How does an antibody grip a surface on which helices studded with carboxylates run beside small loop residues and exposed hydrophobic side chains? Covering a carboxylate strips away water that must be replaced by other partners, while covering a nonpolar group pays best when the shapes match. The e9imm peptide from Streptomyces posed both problems at once.

Target sequence: MMTRGTAVAMVQKIMDGGCADDAEADGLLEALDRGLACPSGYICDLIFWPEGREPTAAEVVEQALTYKHLALRGSGRPVSG

Starting antibody Fv: VH: EVKLLESGGGLVKPGGSLKLSCTASGISFNYAYTSWVRQIPEKRLEWVASIRTATSTYYPDSVAGRFTISRDNVRNILYLQMSSLRSEDTALYYCARGSALAYWGQGTLVTVSS VL: DIVMTQAAFSNPVTLGTSASISCRSTKSLDESDGNTFFYWYLQKPGQSPQLLIYQISTLFSGVPNRFSSSGSGTDFTLRISRVEAEDVGVYYCAQEYNSLWTFGGGTKLEIK

Backbone model:
């Protein structure tokens, strides 16, 4: 399970243009999707095609942690903040 | 405004090959989850390929080994290389962008016929 | 393999009344422990499909709130509370598991 702090740091690196190349950015985005249990491409959508105003890295991670899933019951995870 | 435009469709004989392109304006394909979905006229939609990264590509069994999805980040173009085409591959081919397939082009028609 | 089944036509409805469209999977979508994702799309006559709903029940941006969706297991329902003429078209459900997509066969909304 990816920690919230690690996820925020990864999102911030992408948003700041801190990746060495496209392959690094792709790799971080793929790891974020999997680590936050989101569909493929979801984190990219939140960072680059947000609804409304541009989010902070923390807001991207908070939104990802609230993604609803198909589960028998209690599908949402608690979010802090 | 986001617009996707497919091209490269046409008439091809069984066993032949064709390369489809999808260009985008108002949006980049870099880092994006992108897909190809086909539709036989007035019939069901069928997913045929998705790309996450250059090495993370996905296909249904019906096209695996015959179709290859790729993208050119410099030119901002998504591709579908089709080979060993069969009559059942006849369809309107859409490109779609996003984790939820939120943006679609208008489609390019591929006809596979003797 | 998961098959998504829809009736080809809805029950005909009068404009301004409600409609519902059912989608059934051959396998429970809940068994994947949250790695299965569910969507609804509308294809209006002569147009490309457009996203209506993701995350089972979340409306995509710009979709009127007279659309709603619910379901779990094998059974999913899209509801339109006050059908308008612009709602005419074919409605598709779709599921995605580990980047493998399956679409339903589509349900054409019929107006009396």
């Amino acid at each position: 399970m990816m920690t919230r702090g690690t996820a925020v740091a990864m999102v911030q690196k992408i948003m700041d243009g801190g990746c060495a190349d496209d392959a690094e950015a792709d790799g971080l985005l793929e790891a974020l999707d999997r680590g936050l249990a989101c569909p493929s491409g979801y984190i990219c959508d939140l960072i680059f095609w947000p609804e409304g105003r541009e989010p902070t890295a923390a807001e991207v991670v908070e939104q990802a942690l609230t993604y609803k899933h198909l589960a028998l019951r209690g599908s949402g995870r608690p979010v802090s903040g | 405004e986001v617009k996707l435009l497919e091209s490269g469709g046409g008439l091809v004989k069984p066993g032949g090959s064709l390369k489809l392109s999808c260009t985008a304006s108002g949006i980049s394909f870099n880092y994006a989850y992108t897909s190809w979905v086909r539709q036989i006229p007035e019939k069901r939609l069928e997913w045929v390929a998705s790309i996450r990264t250059a090495t993370s590509t996905y296909y249904p069994d019906s096209v695996a080994g015959r179709f290859t999805i790729s993208r050119d980040n410099v030119r901002n173009i998504l591709y579908l290389q089709m080979s060993s085409l069969r009559s059942e591959d006849t369809a309107l081919y859409y490109c779609a962008r996003g984790s939820a397939l939120a943006y679609w082009g208008q489609g390019t028609l591929v006809t596979v016929s003797s | 393999d998961i098959v998504m089944t829809q009736a080809a036509f809805s029950n005909p409805v009068t404009l301004g009344t409600s409609a519902s469209i059912s989608c059934r999977s051959t396998k429970s979508l809940d068994e994947s422990d949250g790695n299965t994702f569910f969507y609804w799309y509308l294809q209006k006559p002569g147009q490309s499909p457009q996203l209506l709903i993701y995350q089972i029940s979340t409306l995509f941006s710009g979709v009127p709130n007279r659309f709603s969706s619910s379901g779990s297991g094998t059974d999913f329902t899209l509801r339109i509370s006050r059908v308008e003429a612009e709602d005419v078209g074919v409605y598709y459900c779709a599921q995605e598991y580990n980047s493998l997509w399956t679409f339903g066969g589509g349900t054409k909304l019929e107006i009396k």

All structures and effects on binding here were a model's predictions, and none was measured. H: and L: mark the binder's heavy and light chains, numbered sequentially rather than by an antibody scheme, and unprefixed residues belong to the target. Each mutant was built on and compared with the reference, the best design up to that point.

The first mutant was H:Y31->I/H:Y33->Q/H:R97->M. In CDR-H1, H:Y31 had hydrogen-bonded to D22 and packed against D22, A25, L29 and F48, while H:Y33 lay on S40 and G41. In CDR-H3, H:R97 had formed a salt bridge with D45 and touched W49. The sequence containing these edits was predicted to bind far more loosely. The model could not place it confidently, perhaps because two rings and a charge pair had gone together.

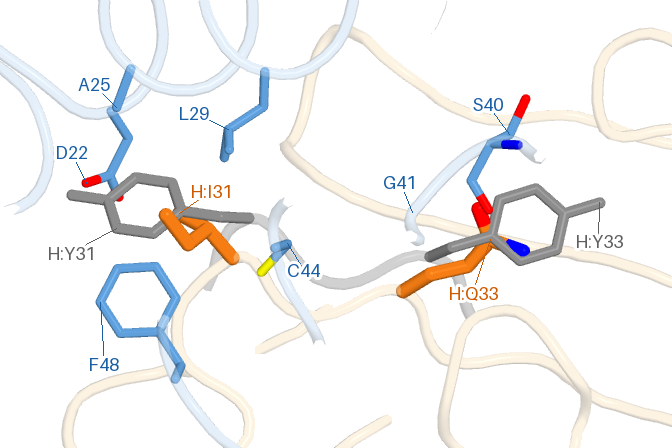
H:Y31->I/H:Y33->Q near D22, F48, S40 and G41, with old side chains gray, new ones orange and target residues blue. The close-ups each come from a single predicted structure, whose polar contacts are dashed; the text counts only contacts that most of the models share.

In H:Y33->L/L:D30->L/L:F38->L, the tyrosine over S40 and G41 changed along with two CDR-L1 residues: L:D30, which lay against A71 and L72, and L:F38, which grazed L70. Here the call was that predicted binding went sharply down. No reliable pose emerged. Branched leucine may cover a flat stretch of backbone less well than a ring, though the light-chain edits could also have mattered.

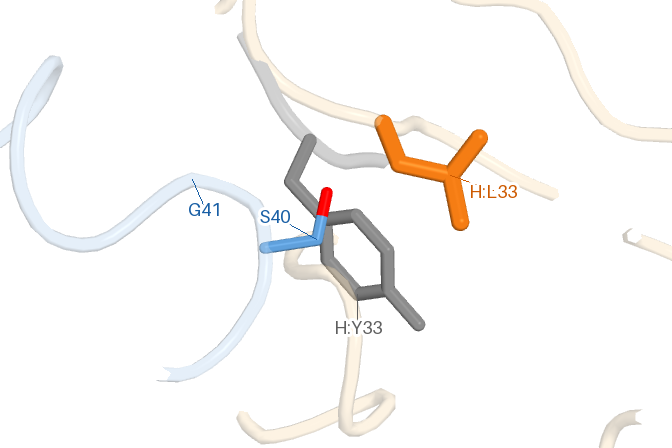
H:Y33->L beside S40 and G41.

L:L29->Q/L:F37->W/L:I56->V altered three hydrophobic contacts. L:L29 had touched L70, L:I56 had touched H69 and L70, and L:F37 had rested on C38, P39, Y67 and H69. The model expected binding to fall. The pose was uncertain, and added polarity, a larger ring or a shorter side chain could each have spoiled the fit.

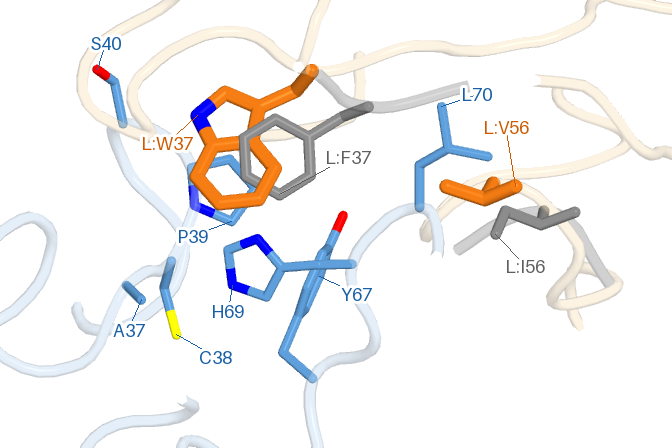
L:F37->W/L:I56->V near C38, P39, Y67 and L70.

H:Y31->N/H:R52->Y/L:D30->L replaced the tyrosine on D22 and F48, the aspartate on A71 and L72, and a CDR-H2 arginine that touched E30 and S40 and formed a salt bridge with D33. The computed binding call was a large gain, and this mutant became the reference.

The pose shifted. H:Y52 packed against D26, L29, E30, S40 and C44 and hydrogen-bonded to D33. H:N31 kept only F48, and L:L30 had no steady contact. Elsewhere, H:T53 gained backbone and side-chain hydrogen bonds to D26 and H:A54 reached D22, while the H:R97 salt bridge and the contact of L:F37 with H69 disappeared. Tyrosine plausibly suited position 52 because its ring covered carbon atoms while its hydroxyl served a carboxylate, but no edit was isolated. Notably, L:D30->L had also appeared in a much weaker prediction, so a mutant's fate could not be assigned to each of its edits.

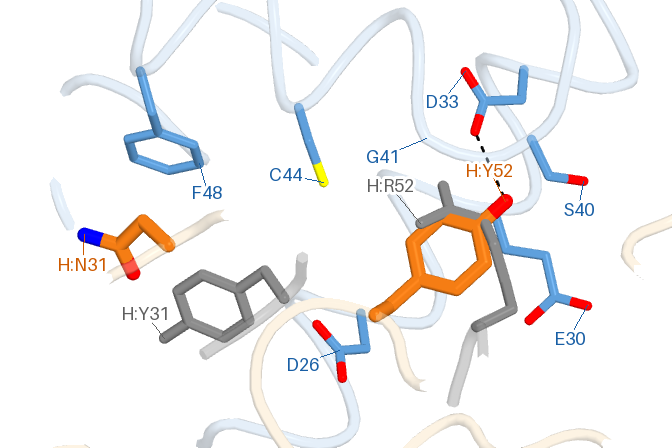
H:R52->Y/H:Y31->N near D26, E30, D33 and F48.

In the new pose, H:Y58 packed on E30 and hydrogen-bonded to E30 and R34, L:N35 brushed D33, R34, A37 and C38, and L:S57 had no steady partner. The change was H:Y58->L/L:N35->D/L:S57->Y. The modelled hold on the target was far looser, with no trustworthy pose. Leucine could not supply the tyrosine's hydrogen bonds, and the new aspartate may have been repelled by D33.

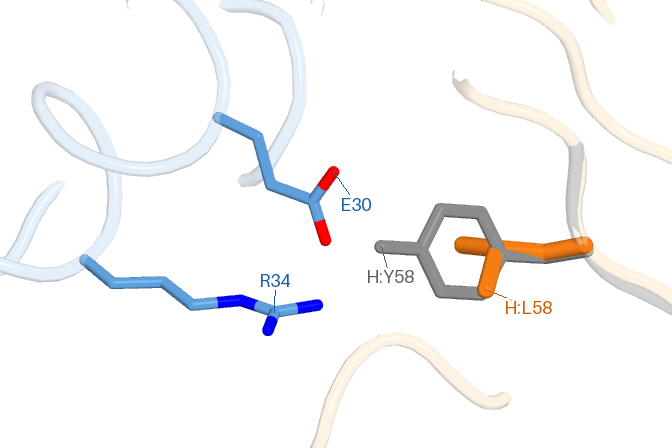
H:Y58->L near E30 and R34, overlaid on the reference pose.

H:Y52->N/H:S56->D changed the tyrosine reaching D33 and a serine that touched D26 and bonded to it through the backbone. This sequence was expected to bind much more loosely, and its placement was unresolved. Asparagine probably covered too little of the helix, while aspartate brought like charges together.

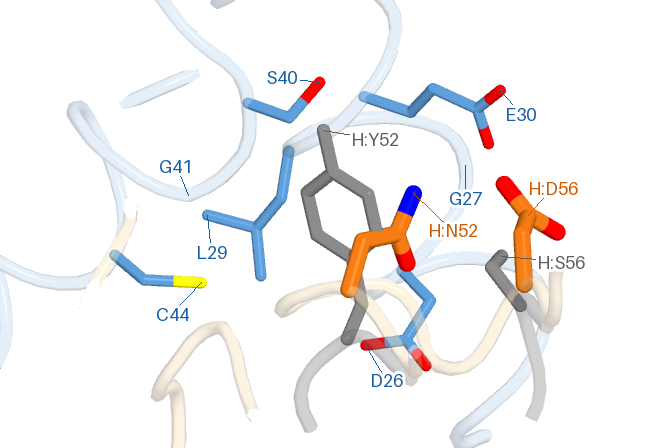
H:Y52->N/H:S56->D near D26, L29 and E30, overlaid on the reference pose.

H:T34->L/L:E31->D involved a CDR-H1 and a CDR-L1 residue, neither in steady contact with the target. The call was that predicted binding went up, and both edits were carried into the new reference. Neither new side chain made a steady contact, so the interface did not explain the gain. An indirect effect on loop shape was one possibility.

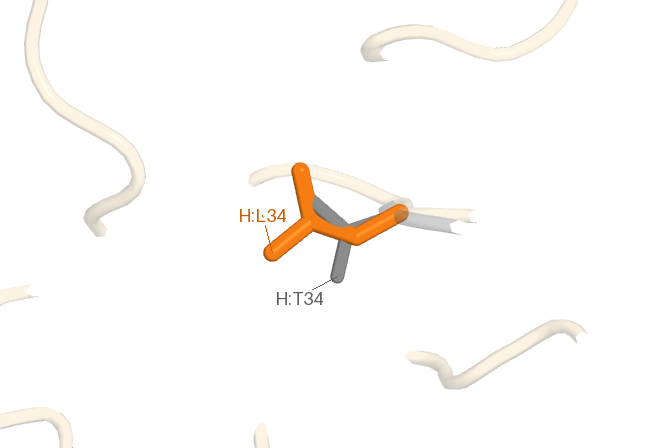
H:T34->L, with no target residue close enough to be drawn.

H:Y52->G/H:T53->L/L:N35->R replaced the tyrosine now covering D26, L29 and E30 and bonded to D33, the threonine bonded to D26, and the asparagine against A37. The model expected binding to fall steeply and found no convincing arrangement. Losing both the ring and the neighboring hydroxyl likely undermined the grip of CDR-H2 on the acidic helix.

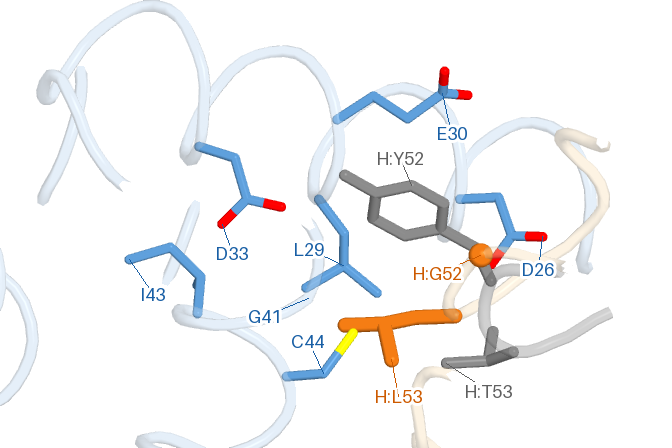
H:Y52->G/H:T53->L near D26, E30 and D33, overlaid on the reference pose.

H:Y33->R/H:T53->S exchanged the ring on S40 and G41 and the threonine at D26. The predicted binding call was a large loss, without a dependable pose. Since serine retained a hydroxyl, suspicion fell more on the flexible, charged arginine, although threonine's methyl group may have helped shape the loop.

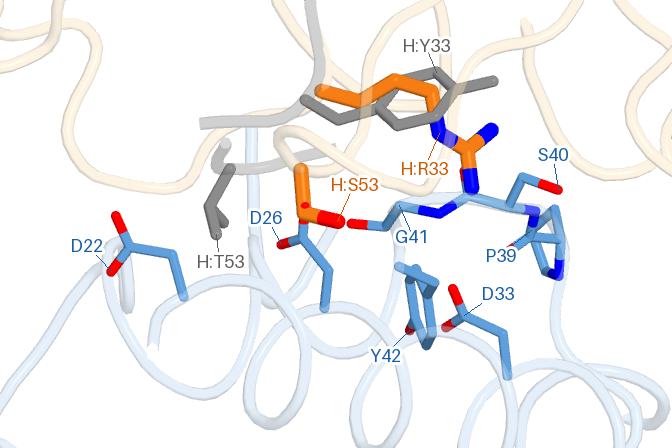
H:Y33->R/H:T53->S near S40, G41 and D26, overlaid on the reference pose.

The next change was H:S28->M/L:T58->S. H:S28 had just reached W49, and L:T58 had skimmed L70 and G74 through G76. The computed hold was neither appreciably tighter nor looser, so the reference stayed. H:M28 packed on W49 and L:S58 grazed only L70, while H:Y52 picked up G41 and L:N35 picked up K68. These additions evidently brought little net benefit.

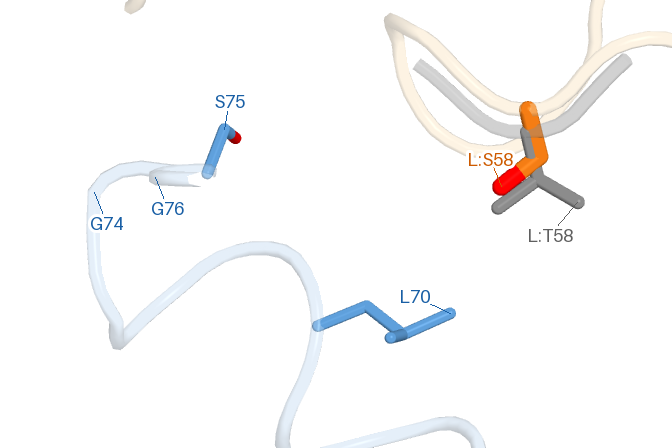
L:T58->S beside L70, G74, S75 and G76.

H:T55->N/L:S61->L altered a threonine whose backbone bonded to D26 and a serine lying lightly against R77. The sequence was predicted to bind far more loosely and could not be positioned with confidence. The old contacts offered little explanation, since asparagine can make the same backbone bond, though it may have favored a different turn.

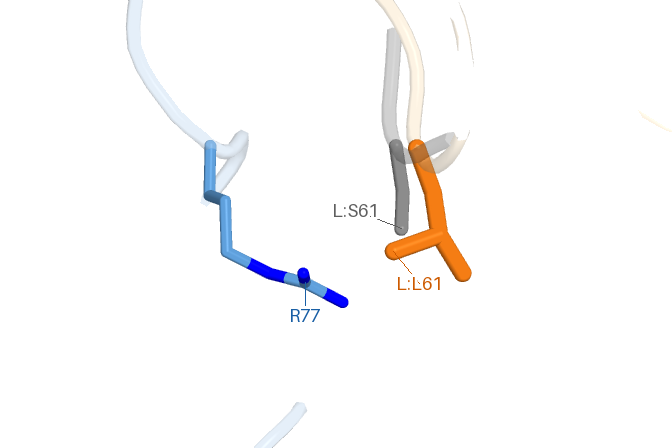
L:S61->L beside R77, overlaid on the reference pose.

In H:A54->N/L:D33->L, the alanine had touched D22 and bonded to D26 through its backbone, and the binder's aspartate had grazed K68. Here the call was that modelled binding went far down. Yet H:N54 kept both contacts, and L:L33 packed on A37. The contacts did not account for the loss, though crowding near D22 or a lost attraction to K68 was conceivable.

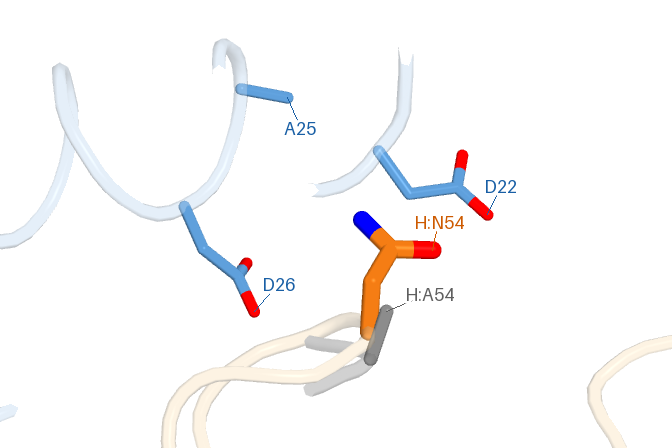
H:A54->N beside D22, A25 and D26.

L:F37->I/L:Q55->G/L:N98->D touched all three light-chain CDRs. L:F37 had covered C38, P39 and Y67. L:Q55 had packed on Y67 and L70 and bonded to the Y67 backbone, and L:N98 had touched and bonded to R34. The model expected binding to drop greatly and gave no credible pose. Aspartate might have paired with R34, but probably could not offset the packing removed around Y67.

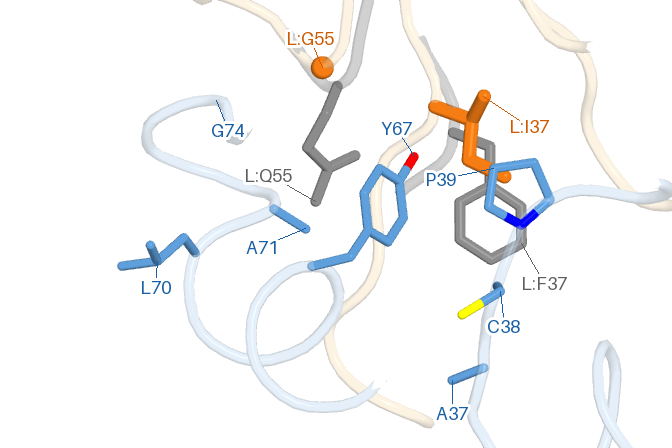
L:F37->I/L:Q55->G near C38, P39, Y67 and L70.

H:Y33->K/L:T58->E/L:E96->R replaced the ring on S40 and G41, the threonine skimming L70 and G74 through G76, and a CDR-L3 glutamate that touched S40 and bonded to its side chain and backbone. The computed binding call was a heavy loss, with the pose undetermined. Arginine cannot accept hydrogen bonds as glutamate does, and two new positive charges near S40 may have been costly to bury.

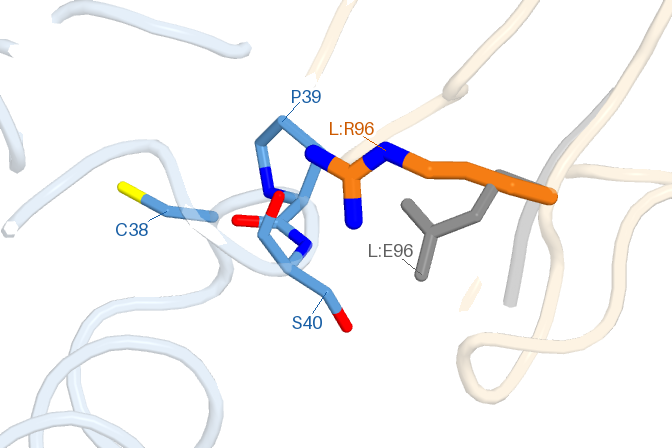
L:E96->R near C38, P39 and S40, overlaid on the reference pose.

Another change, H:Y52->K/H:R97->S, removed the tyrosine spanning D26 to D33 and the arginine resting on W49. The expected hold was much looser, and no firm pose appeared. Lysine might seem a natural partner for carboxylates, but, like the original arginine, it lacked an aromatic face. Serine was probably also too short to reach W49.

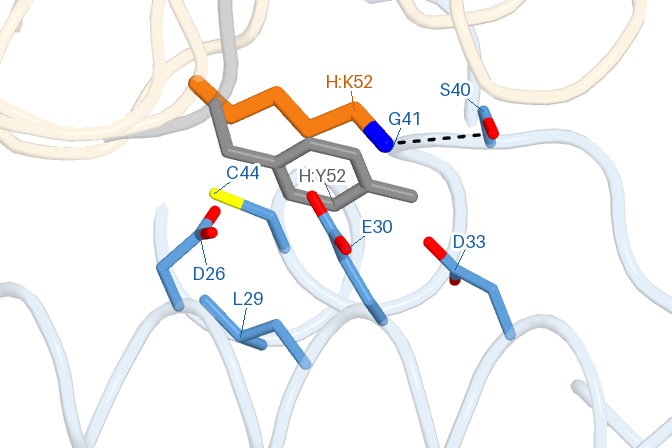
H:Y52->K near D26, L29, E30 and D33.

H:Y33->Q/H:Y52->H altered the tyrosines over the S40 loop and the acidic helix together. This sequence was predicted to bind far more loosely, with no assured placement. Histidine kept a ring but may have lacked the reach to D33, and glutamine offered the loop less flat surface.

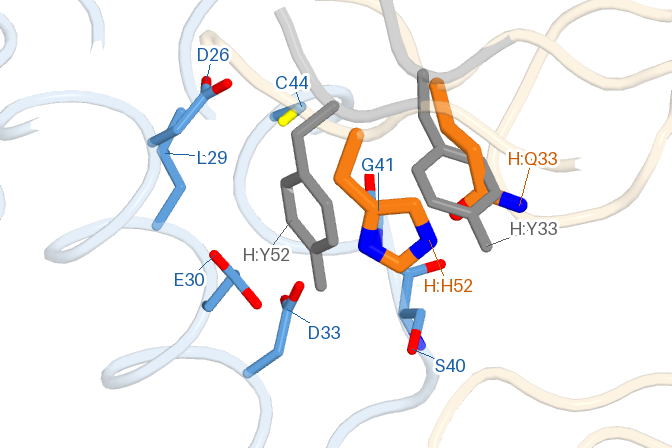
H:Y52->H/H:Y33->Q near D33, S40 and G41, overlaid on the reference pose.

H:Y33->W/H:T55->W/L:S57->P changed the tyrosine on S40 and G41, the threonine bonded through its backbone to D26, and a serine now bonded to the A71 backbone. The call was that predicted binding went steeply down. The pose was unreliable. The tryptophans may have been too bulky, and proline could not donate a hydrogen bond.

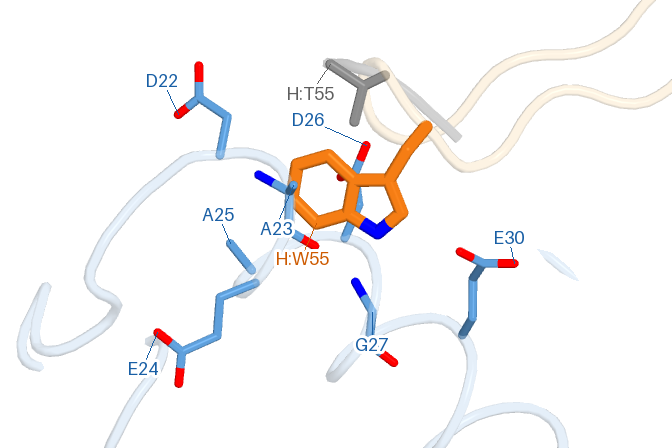
H:T55->W near D22, A23 and D26, overlaid on the reference pose.

L:D33->V/L:E96->P replaced the aspartate grazing K68 and the glutamate bonded to S40. The model expected binding to fall sharply and settled on no confident pose. Proline removed the carboxylate serving S40 and may have distorted CDR-L3, although both replacements of L:D33 had also accompanied predicted losses.

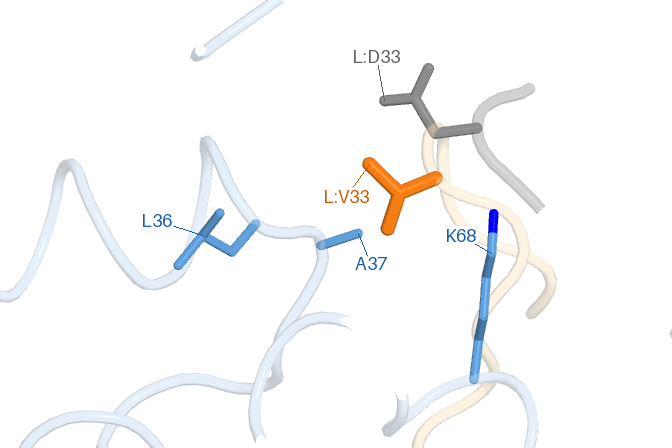
L:D33->V near L36, A37 and K68, overlaid on the reference pose.

The best design overall therefore carried H:Y31->N/H:T34->L/H:R52->Y/L:D30->L/L:E31->D. It had a confidently modelled interface and was predicted to bind far better than the start.

Final sequence: VH: EVKLLESGGGLVKPGGSLKLSCTASGISFNNAYLSWVRQIPEKRLEWVASIYTATSTYYPDSVAGRFTISRDNVRNILYLQMSSLRSEDTALYYCARGSALAYWGQGTLVTVSS VL: DIVMTQAAFSNPVTLGTSASISCRSTKSLLDSDGNTFFYWYLQKPGQSPQLLIYQISTLFSGVPNRFSSSGSGTDFTLRISRVEAEDVGVYYCAQEYNSLWTFGGGTKLEIK

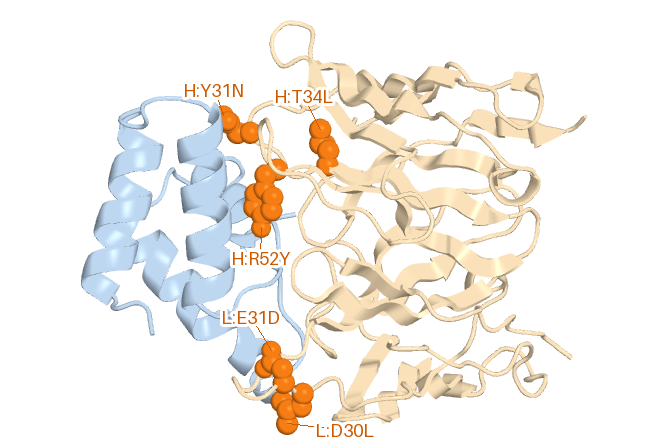
The final complex, with the target pale blue, the binder pale orange and side chains differing from the start as orange spheres.

Because every mutant combined edits, the lessons for single positions remained inferences. Along the acidic helix, the predictions favored neutral hydrogen-bonding groups: tyrosine at H:52 to cover L29 and reach D33, compact residues from H:T53 to H:S56 presenting backbone and hydroxyl groups to D26 and E30, and tyrosine at H:58 for E30 and R34. Around S40, they favored the ring of H:Y33, the carboxylate of L:E96, and serines at H:99 and L:99. L:F37 and L:Q55 supplied aromatic packing and an amide around Y67, while H:I27 and H:R97 covered W49.

The predictions argued against replacing these tyrosines, even with positive residues, against adding bulk or negative charge beside D26, and against removing the hydrogen-bond partners of S40. They favored close fit and well-placed hydrogen bonds over simply matching the target's charge.